Nanobody design against an Lrp/AsnC family transcriptional regulator: trial-by-trial notes

The target is an Lrp/AsnC family transcriptional regulator from a Thermoprotei archaeon, and the binder is a nanobody. Residues are numbered sequentially along each chain.

Target sequence: MYSNHVSQNKIIAYILIVVKGGCEYSVLEELRKIEEVKEGFITYGSWDIIVKVETENIERLGFIVTKIRQMQEVERTETLICA

Starting nanobody: EVQLVESGGGLVQPGGSLRLSCAASGRTATSYAMGWFRQAPGKGRELVASISASGKYTYYPDSVEGRFTISRDNAKRMVYLQMNSLRAEDTAVYYCAATRGLFYDDEYDYWGQGTQVTVSS

A model of the two together, with the target as the first chain:
Amino acid sequence: MYSNHVSQNKIIAYILIVVKGGCEYSVLEELRKIEEVKEGFITYGSWDIIVKVETENIERLGFIVTKIRQMQEVERTETLICA
Amino acid sequence: EVQLVESGGGLVQPGGSLRLSCAASGRTATSYAMGWFRQAPGKGRELVASISASGKYTYYPDSVEGRFTISRDNAKRMVYLQMNSLRAEDTAVYYCAATRGLFYDDEYDYWGQGTQVTVSS
């Protein structure tokens, strides 16, 4: 999905993440090393971390999500692409 | 809309190689990310390779990493899956699929009819 109507140059997405217990801060620290990750928070509820990412296109977003999902401590993700 | 036609399936011995092709037609076919999925009897479909619309990014699950390579030629509207070091467990129907969404995801919008790959001695 391309979101050309929402921003002039960027895709904005929020990634919800579940991690292994006790890994929340270490995972968030690693995620913040990714240039496109603009904000990140540890959360309560069904999800452990939320990050906001801004990427130049959907292809770069897919790559970033894939890298996050490949982290050993990451158990589940869901990506919400802003319209 | 996109129409997809797979070819190149067949019978091959363990350790052998096979190259699958997917012809994509439709006005916007090159704007889609593409994936190869497989489905063995009694199992669900699984993604085995995907490639972004530009061809710049690829994804492989661990089960095929290092053995399978996806590529595309947007000028010819073709997507390929090179399968090396084939094993009996690679036996399945292989499907080409297209999405405008995230290319690692298994929620693809358009699907081909499939091509059978059988690995046996």

Nothing here is measured: the structures are computed, and each change in binding reflects how a structure prediction model scores that variant's interface.

Trial 1 tests p.Phe103Leu/p.Tyr104Arg, two neighbours in CDR3. In the starting design, Phe103 packs against the target's Gly62, and Tyr104 lies over the target's Gly62, Val65 and Arg69. Mutant: p.Phe103Leu/p.Tyr104Arg; predicted classification: affinity-reducing, by a plain margin. The model settles on no pose it trusts, so new contacts cannot be read. A likely reason is that a charged side chain replaces an aromatic ring beside Gly62 and Val65, though the leucine may contribute. The starting design stays the best design so far.

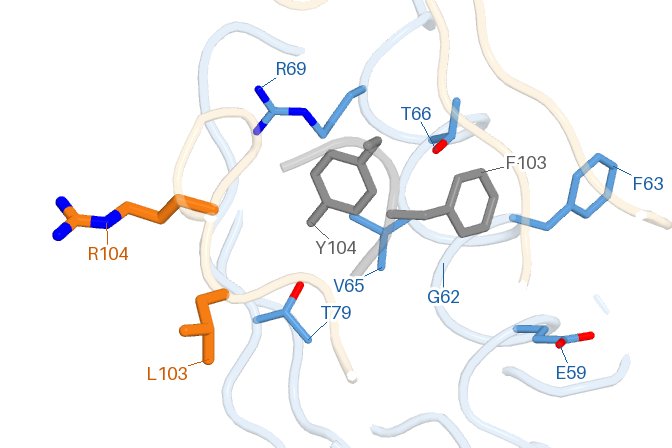
Close-up of p.Phe103Leu/p.Tyr104Arg laid onto the earlier design's pose, with the old side chains gray, the new ones orange and the target's residues, including Gly62, Val65 and Arg69, blue. Throughout, dashed lines are the polar contacts of just the one model drawn; some don't hold up in repeat predictions, and the text doesn't count them.

Trial 2 returns to CDR3 with p.Leu102Pro/p.Phe103His. Leu102 packs on the target's Ile58, Leu61 and Ile81, and Phe103 on its Gly62. Annotation: p.Leu102Pro/p.Phe103His, probably a far better binder. Pro102 keeps Ile58 and Ile81 but gives up Leu61, while His103 finds no steady partner. The gains lie elsewhere: binder Leu47 packs on the target's Gln70, binder Lys56 forms a salt bridge with the target's Glu56, and binder Tyr59 adds Phe63. The backbone hydrogen bond from Ala53 to the target's Glu59 is lost. Proline's stiffness may help to set the loop, but the two changes are not separated. Both are carried forward.

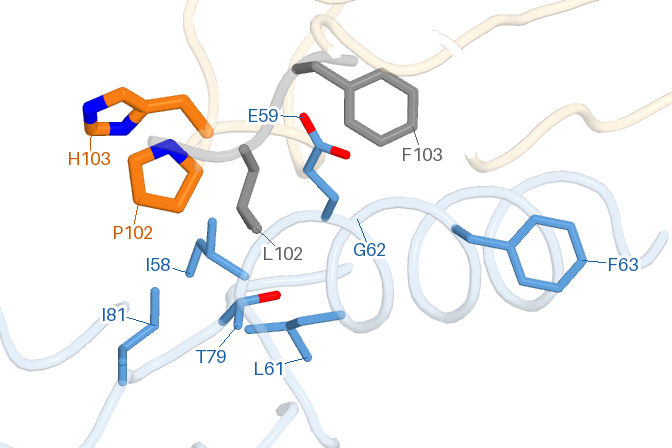
Close-up of p.Leu102Pro/p.Phe103His, with target residues including Ile58, Leu61, Gly62 and Ile81.

Trial 3 pairs p.Ala53Ser in CDR2 with p.Asp105Thr in CDR3. Ala53 only grazes the target's Glu59. Asp105 does much more: its backbone hydrogen-bonds to the target's Arg69, and its side chain hydrogen-bonds to Thr77 and Thr79, including the backbone of Thr79, while packing along Thr77, Glu78 and Thr79. It is p.Ala53Ser/p.Asp105Thr that is being evaluated, and the resulting binder is predicted to be looser than the best design so far. Ser53 gains a hydrogen bond to Glu59, but Thr105 holds nothing steadily. Binder Asp106 picks up a salt bridge to Arg69, while Tyr104 loses its packing on Gly62 and its backbone hydrogen bond to Arg69. The likely cost is the loss of Asp105's negative charge and its hydrogen bonds. The trial 2 design remains the reference.

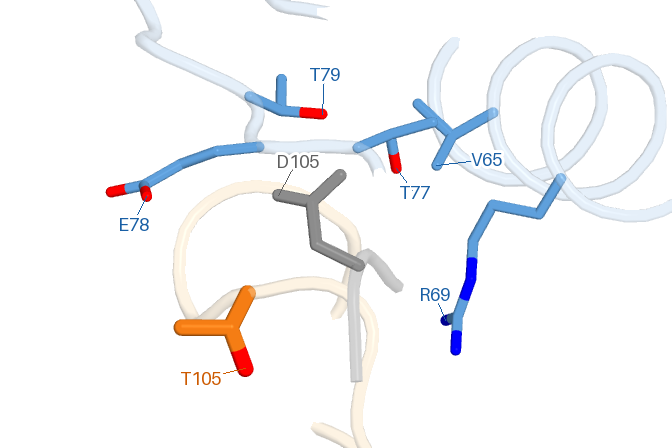
Close-up of p.Asp105Thr, with the target's Val65, Arg69, Thr77, Glu78 and Thr79.

Trial 4 makes p.Ser54Tyr/p.Lys56Arg in CDR2. Ser54 hydrogen-bonds to the target's Glu59 through both backbone and side chain, and Lys56 forms the salt bridge with the target's Glu56. Mutant: p.Ser54Tyr/p.Lys56Arg; predicted classification: strongly affinity-reducing. No reliable pose emerges. Arginine keeps lysine's positive charge, so the large tyrosine in place of a small serine is the likelier problem, though the pair was not split. Neither change is kept.

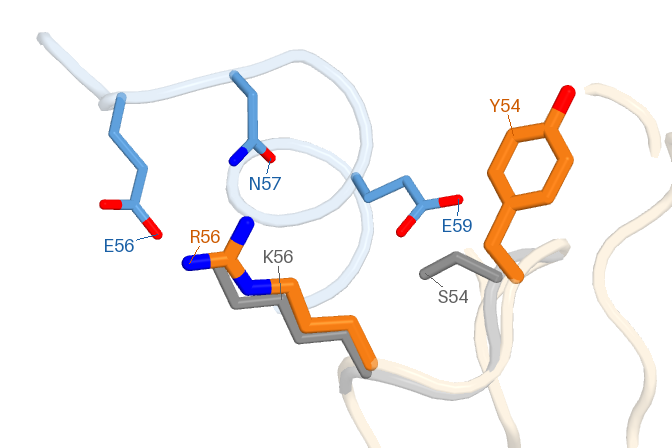
Close-up of p.Ser54Tyr/p.Lys56Arg laid onto the earlier design's pose, with the target's Glu56, Asn57 and Glu59.

Trial 5 combines p.Ser52Met in CDR2 with p.Asp105Gln in CDR3. Ser52 packs on the target's Glu59 and hydrogen-bonds to it; Asp105 has the Arg69, Thr77, Glu78 and Thr79 contacts described above. Annotation: p.Ser52Met/p.Asp105Gln, probably a worse binder. Met52 still packs on Glu59 and reaches Gly62, but Gln105 merely brushes Val65 and Arg69. Binder Ala53 and Asp106 gain bonds to Glu59 and Arg69 respectively, while the salt bridge from Lys56 and the backbone hydrogen bond from Tyr104 disappear. Glutamine is polar but uncharged, which may be why it cannot stand in for aspartate. The best design so far is unchanged.

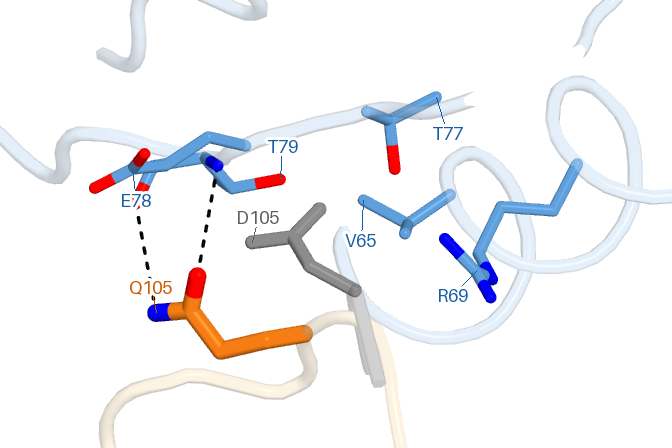
Close-up of p.Asp105Gln, with the target's Val65, Arg69, Thr77, Glu78 and Thr79.

Trial 6 puts charges at two tyrosines, p.Tyr59Arg in CDR2 and p.Tyr104Glu in CDR3. Tyr59 packs on the target's Phe63, Thr66, Lys67 and Gln70; Tyr104 packs on Gly62 and Val65 and makes a backbone hydrogen bond to Arg69. It is p.Tyr59Arg/p.Tyr104Glu that is being evaluated, and the resulting binder is predicted to be far looser than the best design so far. The modelled pose is too uncertain to interpret. Both changes remove an aromatic ring from a packed surface, a plausible cause that cannot be assigned to either one alone. Both tyrosines stay.

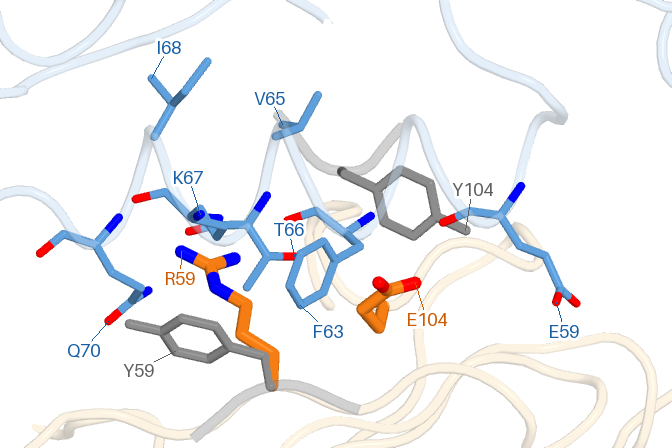
Close-up of p.Tyr59Arg/p.Tyr104Glu laid onto the earlier design's pose, with target residues including Phe63, Val65, Thr66, Lys67 and Gln70.

Trial 7 tries p.Ser52Ile in CDR2 with p.Pro102Leu in CDR3, the latter restoring the starting residue. Ser52 bonds to and packs on the target's Glu59, and Pro102 packs on the target's Ile58 and Ile81. Mutant: p.Ser52Ile/p.Pro102Leu; predicted classification: strongly affinity-reducing. The model offers no dependable contacts. A bulky, greasy isoleucine is a poor match for charged Glu59, but the return to leucine may matter as much. Ser52 and Pro102 are retained.

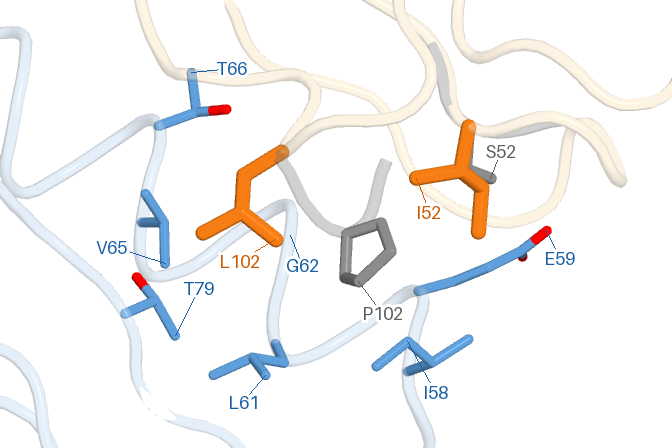
Close-up of p.Ser52Ile/p.Pro102Leu laid onto the earlier design's pose, with target residues including Ile58, Glu59, Leu61 and Gly62.

Trial 8 joins p.Thr58Tyr in CDR2 to p.Asp105Ser in CDR3. Thr58 lightly touches the target's Phe63, while Asp105 keeps its network with Arg69 and the strand residues Thr77 to Thr79. Annotation: p.Thr58Tyr/p.Asp105Ser, probably a far worse binder. No pose can be relied on. Serine, like threonine and glutamine before it, lacks aspartate's charge, a likely factor; the added bulk at position 58 may also count. The design from trial 2 still leads.

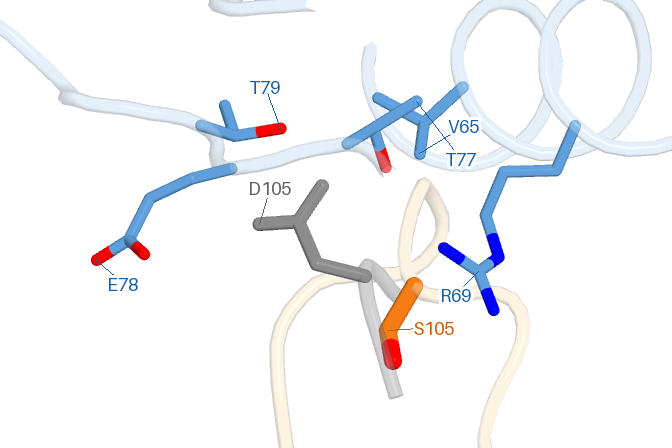
Close-up of p.Asp105Ser laid onto the earlier design's pose, with the target's Val65, Arg69, Thr77, Glu78 and Thr79.

Trial 9 makes p.Ser52Gly/p.Thr58Pro, both in CDR2. Ser52 hydrogen-bonds to and packs on the target's Glu59; Thr58 has only a slight contact with Phe63. It is p.Ser52Gly/p.Thr58Pro that is being evaluated, and the resulting binder is predicted to be tighter than the best design so far. Gly52 now just grazes Glu59, Pro58 touches Phe63 as lightly as threonine did, and the salt bridge from Lys56 to the target's Glu56 is gone. These contacts do not explain the gain. Both changes enter the best design so far.

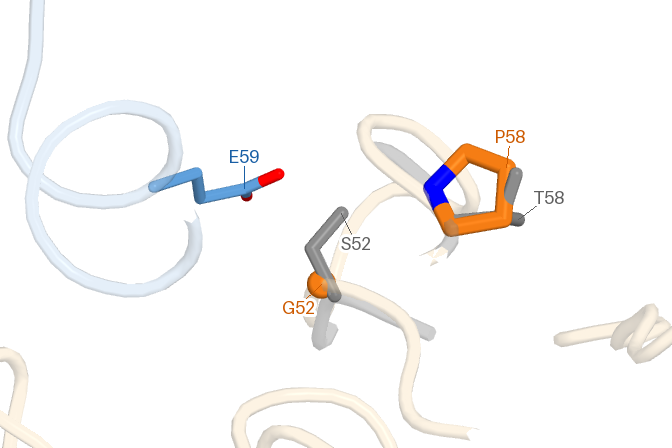
Close-up of p.Ser52Gly/p.Thr58Pro, with the target's Glu59.

Trial 10 introduces two acids in CDR2, p.Ser50Asp/p.Ser54Asp. Ser50 barely meets the target's Thr66, whereas Ser54 makes its backbone and side-chain hydrogen bonds to Glu59. Mutant: p.Ser50Asp/p.Ser54Asp; predicted classification: strongly affinity-reducing. The pose is not trustworthy. Asp54 would bring a negative charge to negatively charged Glu59, so repulsion is a reasonable guess, with Asp50's share unknown. The serines remain.

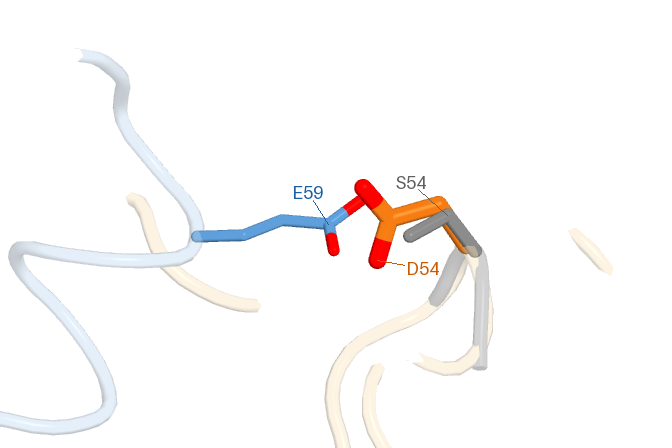
Close-up of p.Ser54Asp laid onto the earlier design's pose, with the target's Glu59.

Trial 11 tests p.Tyr57Ala/p.Pro58Thr in CDR2. Tyr57 hydrogen-bonds to the target's Glu56 and Asn57 and packs on Glu59, Arg60 and Phe63; Pro58 only skims Phe63. Annotation: p.Tyr57Ala/p.Pro58Thr, probably a far worse binder. The model gives no firm pose. Alanine has neither the ring nor the hydroxyl of tyrosine, which probably matters, although Pro58 is reverted at the same time. The trial 9 design holds its place.

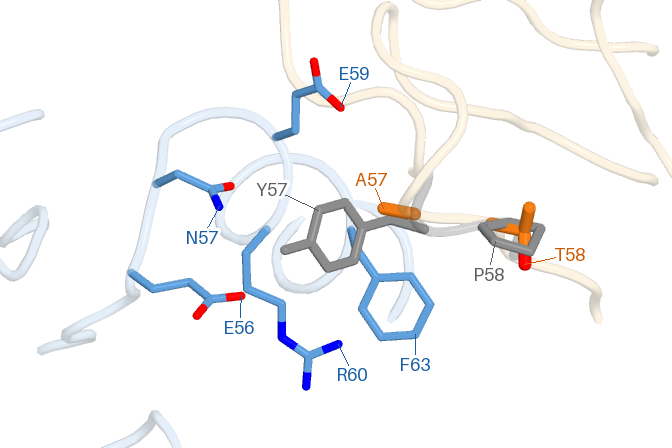
Close-up of p.Tyr57Ala/p.Pro58Thr laid onto the earlier design's pose, with the target's Glu56, Asn57, Glu59, Arg60 and Phe63.

Trial 12 places two phenylalanines in CDR3, p.Pro102Phe/p.His103Phe. Pro102 packs on the target's Ile58 and Ile81, and His103 hardly contacts Thr79. It is p.Pro102Phe/p.His103Phe that is being evaluated, and the resulting binder is predicted to be far looser than the best design so far. Its contacts remain unresolved. Phenylalanine is much larger than proline and may not fit the same space, but the effects of the two positions are not separated. Pro102 and His103 are kept.

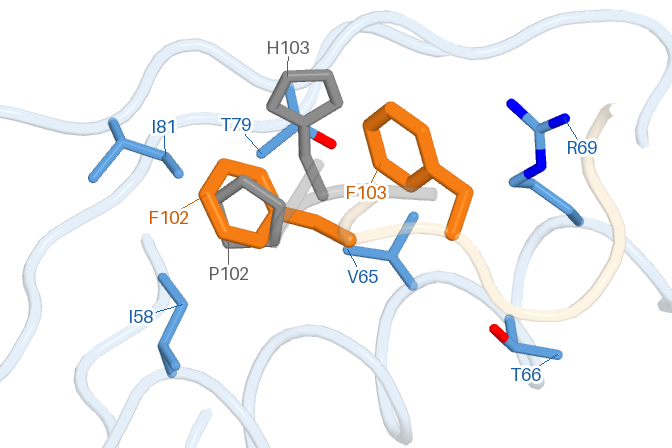
Close-up of p.Pro102Phe/p.His103Phe, with target residues including Ile58, Val65, Thr79 and Ile81.

Trial 13 makes p.Ser54Tyr/p.Tyr57Val in CDR2. Ser54 is bonded to the target's Glu59, and Tyr57 reaches Glu56, Asn57, Glu59, Arg60 and Phe63. Mutant: p.Ser54Tyr/p.Tyr57Val; predicted classification: strongly affinity-reducing. Again no pose is secure. Valine lacks tyrosine's ring and its hydrogen-bonding group, while Tyr54 adds bulk; either could be responsible. The reference design does not change.

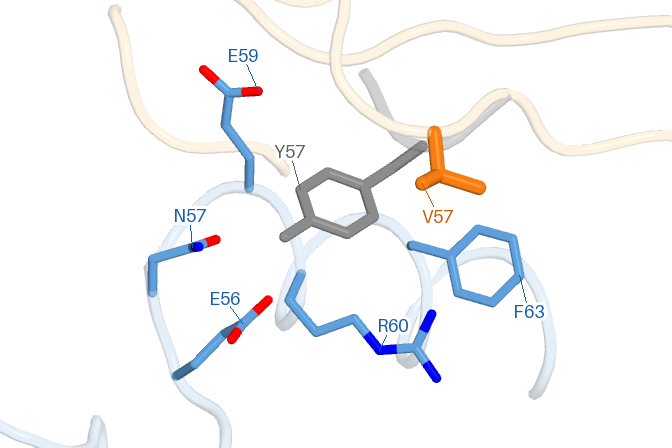
Close-up of p.Tyr57Val laid onto the earlier design's pose, with the target's Glu56, Asn57, Glu59, Arg60 and Phe63.

Trial 14 changes p.Asp106Phe/p.Glu107Asp in CDR3. Neither Asp106 nor Glu107 has a steady contact with the target in the best design so far. Annotation: p.Asp106Phe/p.Glu107Asp, probably a better binder. Phe106 packs on the target's Leu61, Gly62 and Val65, Asp107 forms a salt bridge with Arg69, and the unchanged Asp105 gains one to Arg69 too. An aromatic side chain on an apolar patch and acids facing an arginine are both sensible matches, though their shares are unknown. Both changes are carried forward.

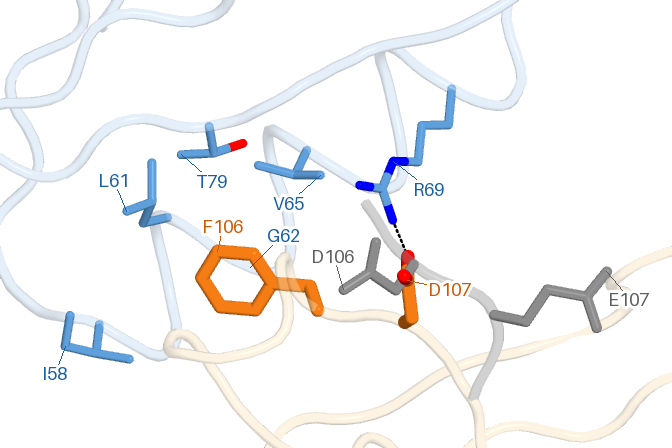
Close-up of p.Asp106Phe/p.Glu107Asp, with the old binder laid onto the new pose and target residues including Leu61, Gly62, Val65 and Arg69.

Trial 15 pairs p.Gly52Ser, a return to the starting residue, with p.Tyr59Leu, both in CDR2. Gly52 lightly touches the target's Glu59, and Tyr59 packs on Phe63, Thr66, Lys67 and Gln70. It is p.Gly52Ser/p.Tyr59Leu that is being evaluated, and the resulting binder is predicted to be far looser than the best design so far. The pose shifts: Leu59 packs on Ile58 instead, and Ser52 has no steady contact. Binder Leu47 loses Gln70, Ser54 its backbone hydrogen bond to Glu59, and Tyr57 its bond to Asn57. Leucine is greasy but not aromatic, which may be why it cannot replace Tyr59. Gly52 and Tyr59 stay.

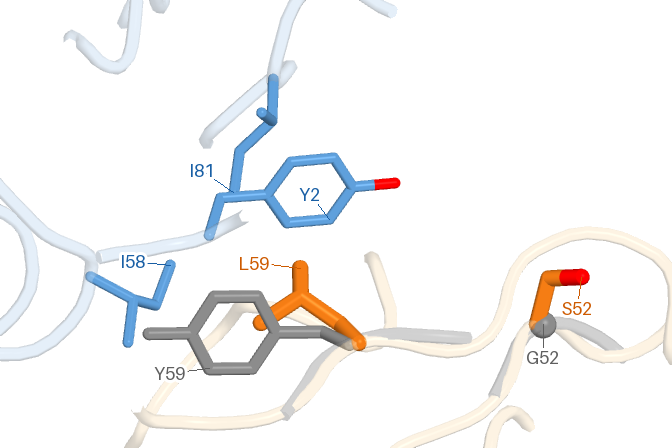
Close-up of p.Gly52Ser/p.Tyr59Leu, with the old binder laid onto the new pose and the target's Tyr2, Ile58 and Ile81.

Trial 16 combines p.Tyr57Gln in CDR2 with p.Phe106Tyr in CDR3. Tyr57 bonds to the target's Glu56 and Asn57 and packs on Glu59, Arg60 and Phe63; Phe106 covers Leu61, Gly62 and Val65. Mutant: p.Tyr57Gln/p.Phe106Tyr; predicted classification: strongly affinity-reducing. The model commits to no clear pose. Glutamine can hydrogen-bond but has no ring to pack, and Tyr106 adds a polar group on an apolar patch; the trial cannot tell which matters more. Neither change is adopted.

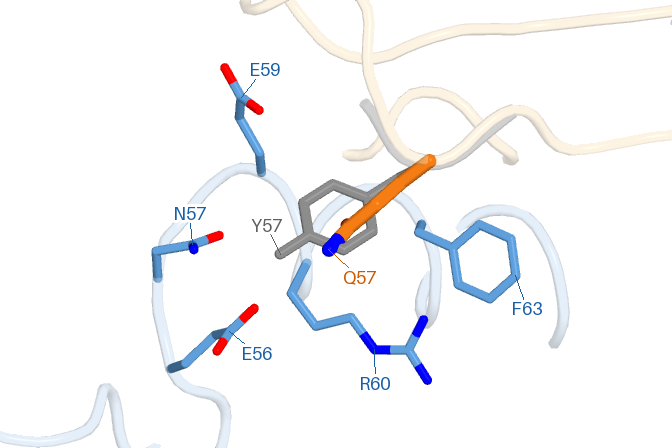
Close-up of p.Tyr57Gln laid onto the earlier design's pose, with the target's Glu56, Asn57, Glu59, Arg60 and Phe63.

The overall best is therefore the trial 14 design, which carries p.Ser52Gly, p.Thr58Pro, p.Leu102Pro, p.Phe103His, p.Asp106Phe and p.Glu107Asp. It is predicted to bind far better than the starting nanobody, with moderate confidence in its modelled interface.

Final nanobody: EVQLVESGGGLVQPGGSLRLSCAASGRTATSYAMGWFRQAPGKGRELVASIGASGKYPYYPDSVEGRFTISRDNAKRMVYLQMNSLRAEDTAVYYCAATRGPHYDFDYDYWGQGTQVTVSS

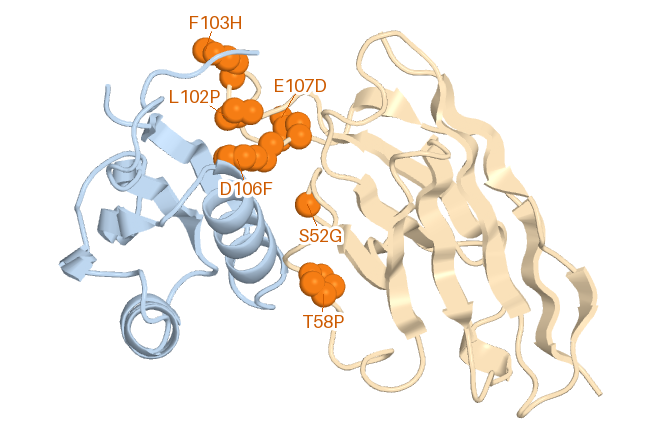
The whole final complex, with the target pale blue, the binder pale orange and the side chains that differ from the start shown as orange spheres.

What this target wants from a binder, as far as the predictions go, is a CDR2 that grips the Glu56 to Gln70 stretch and a CDR3 that reaches both its apolar patch and Arg69. In CDR2, they favor tyrosine at 57 and 59: alanine, valine and glutamine at 57, and arginine and leucine at 59, all appear in far weaker variants. Position 54, next to the target's Glu59, seems to want a small, uncharged polar residue such as serine, not tyrosine or aspartate. Glycine at 52 appears in a better design, while methionine and isoleucine there appear in worse ones.

In CDR3, proline at 102 is favored over leucine or phenylalanine beside Ile58 and Ile81. Aspartate at 105 suits Arg69 and Thr79, and the uncharged threonine, glutamine and serine all accompany losses. Phenylalanine at 106 suits Leu61, Gly62 and Val65, and aspartate at 107 adds a second acid near Arg69. Charged residues at 104 are best avoided, even though Tyr104 itself holds no steady contact in the final pose. Every trial changed two residues at once, so these preferences are strongest where several different partners point the same way, as at 57 and 105, and more tentative elsewhere.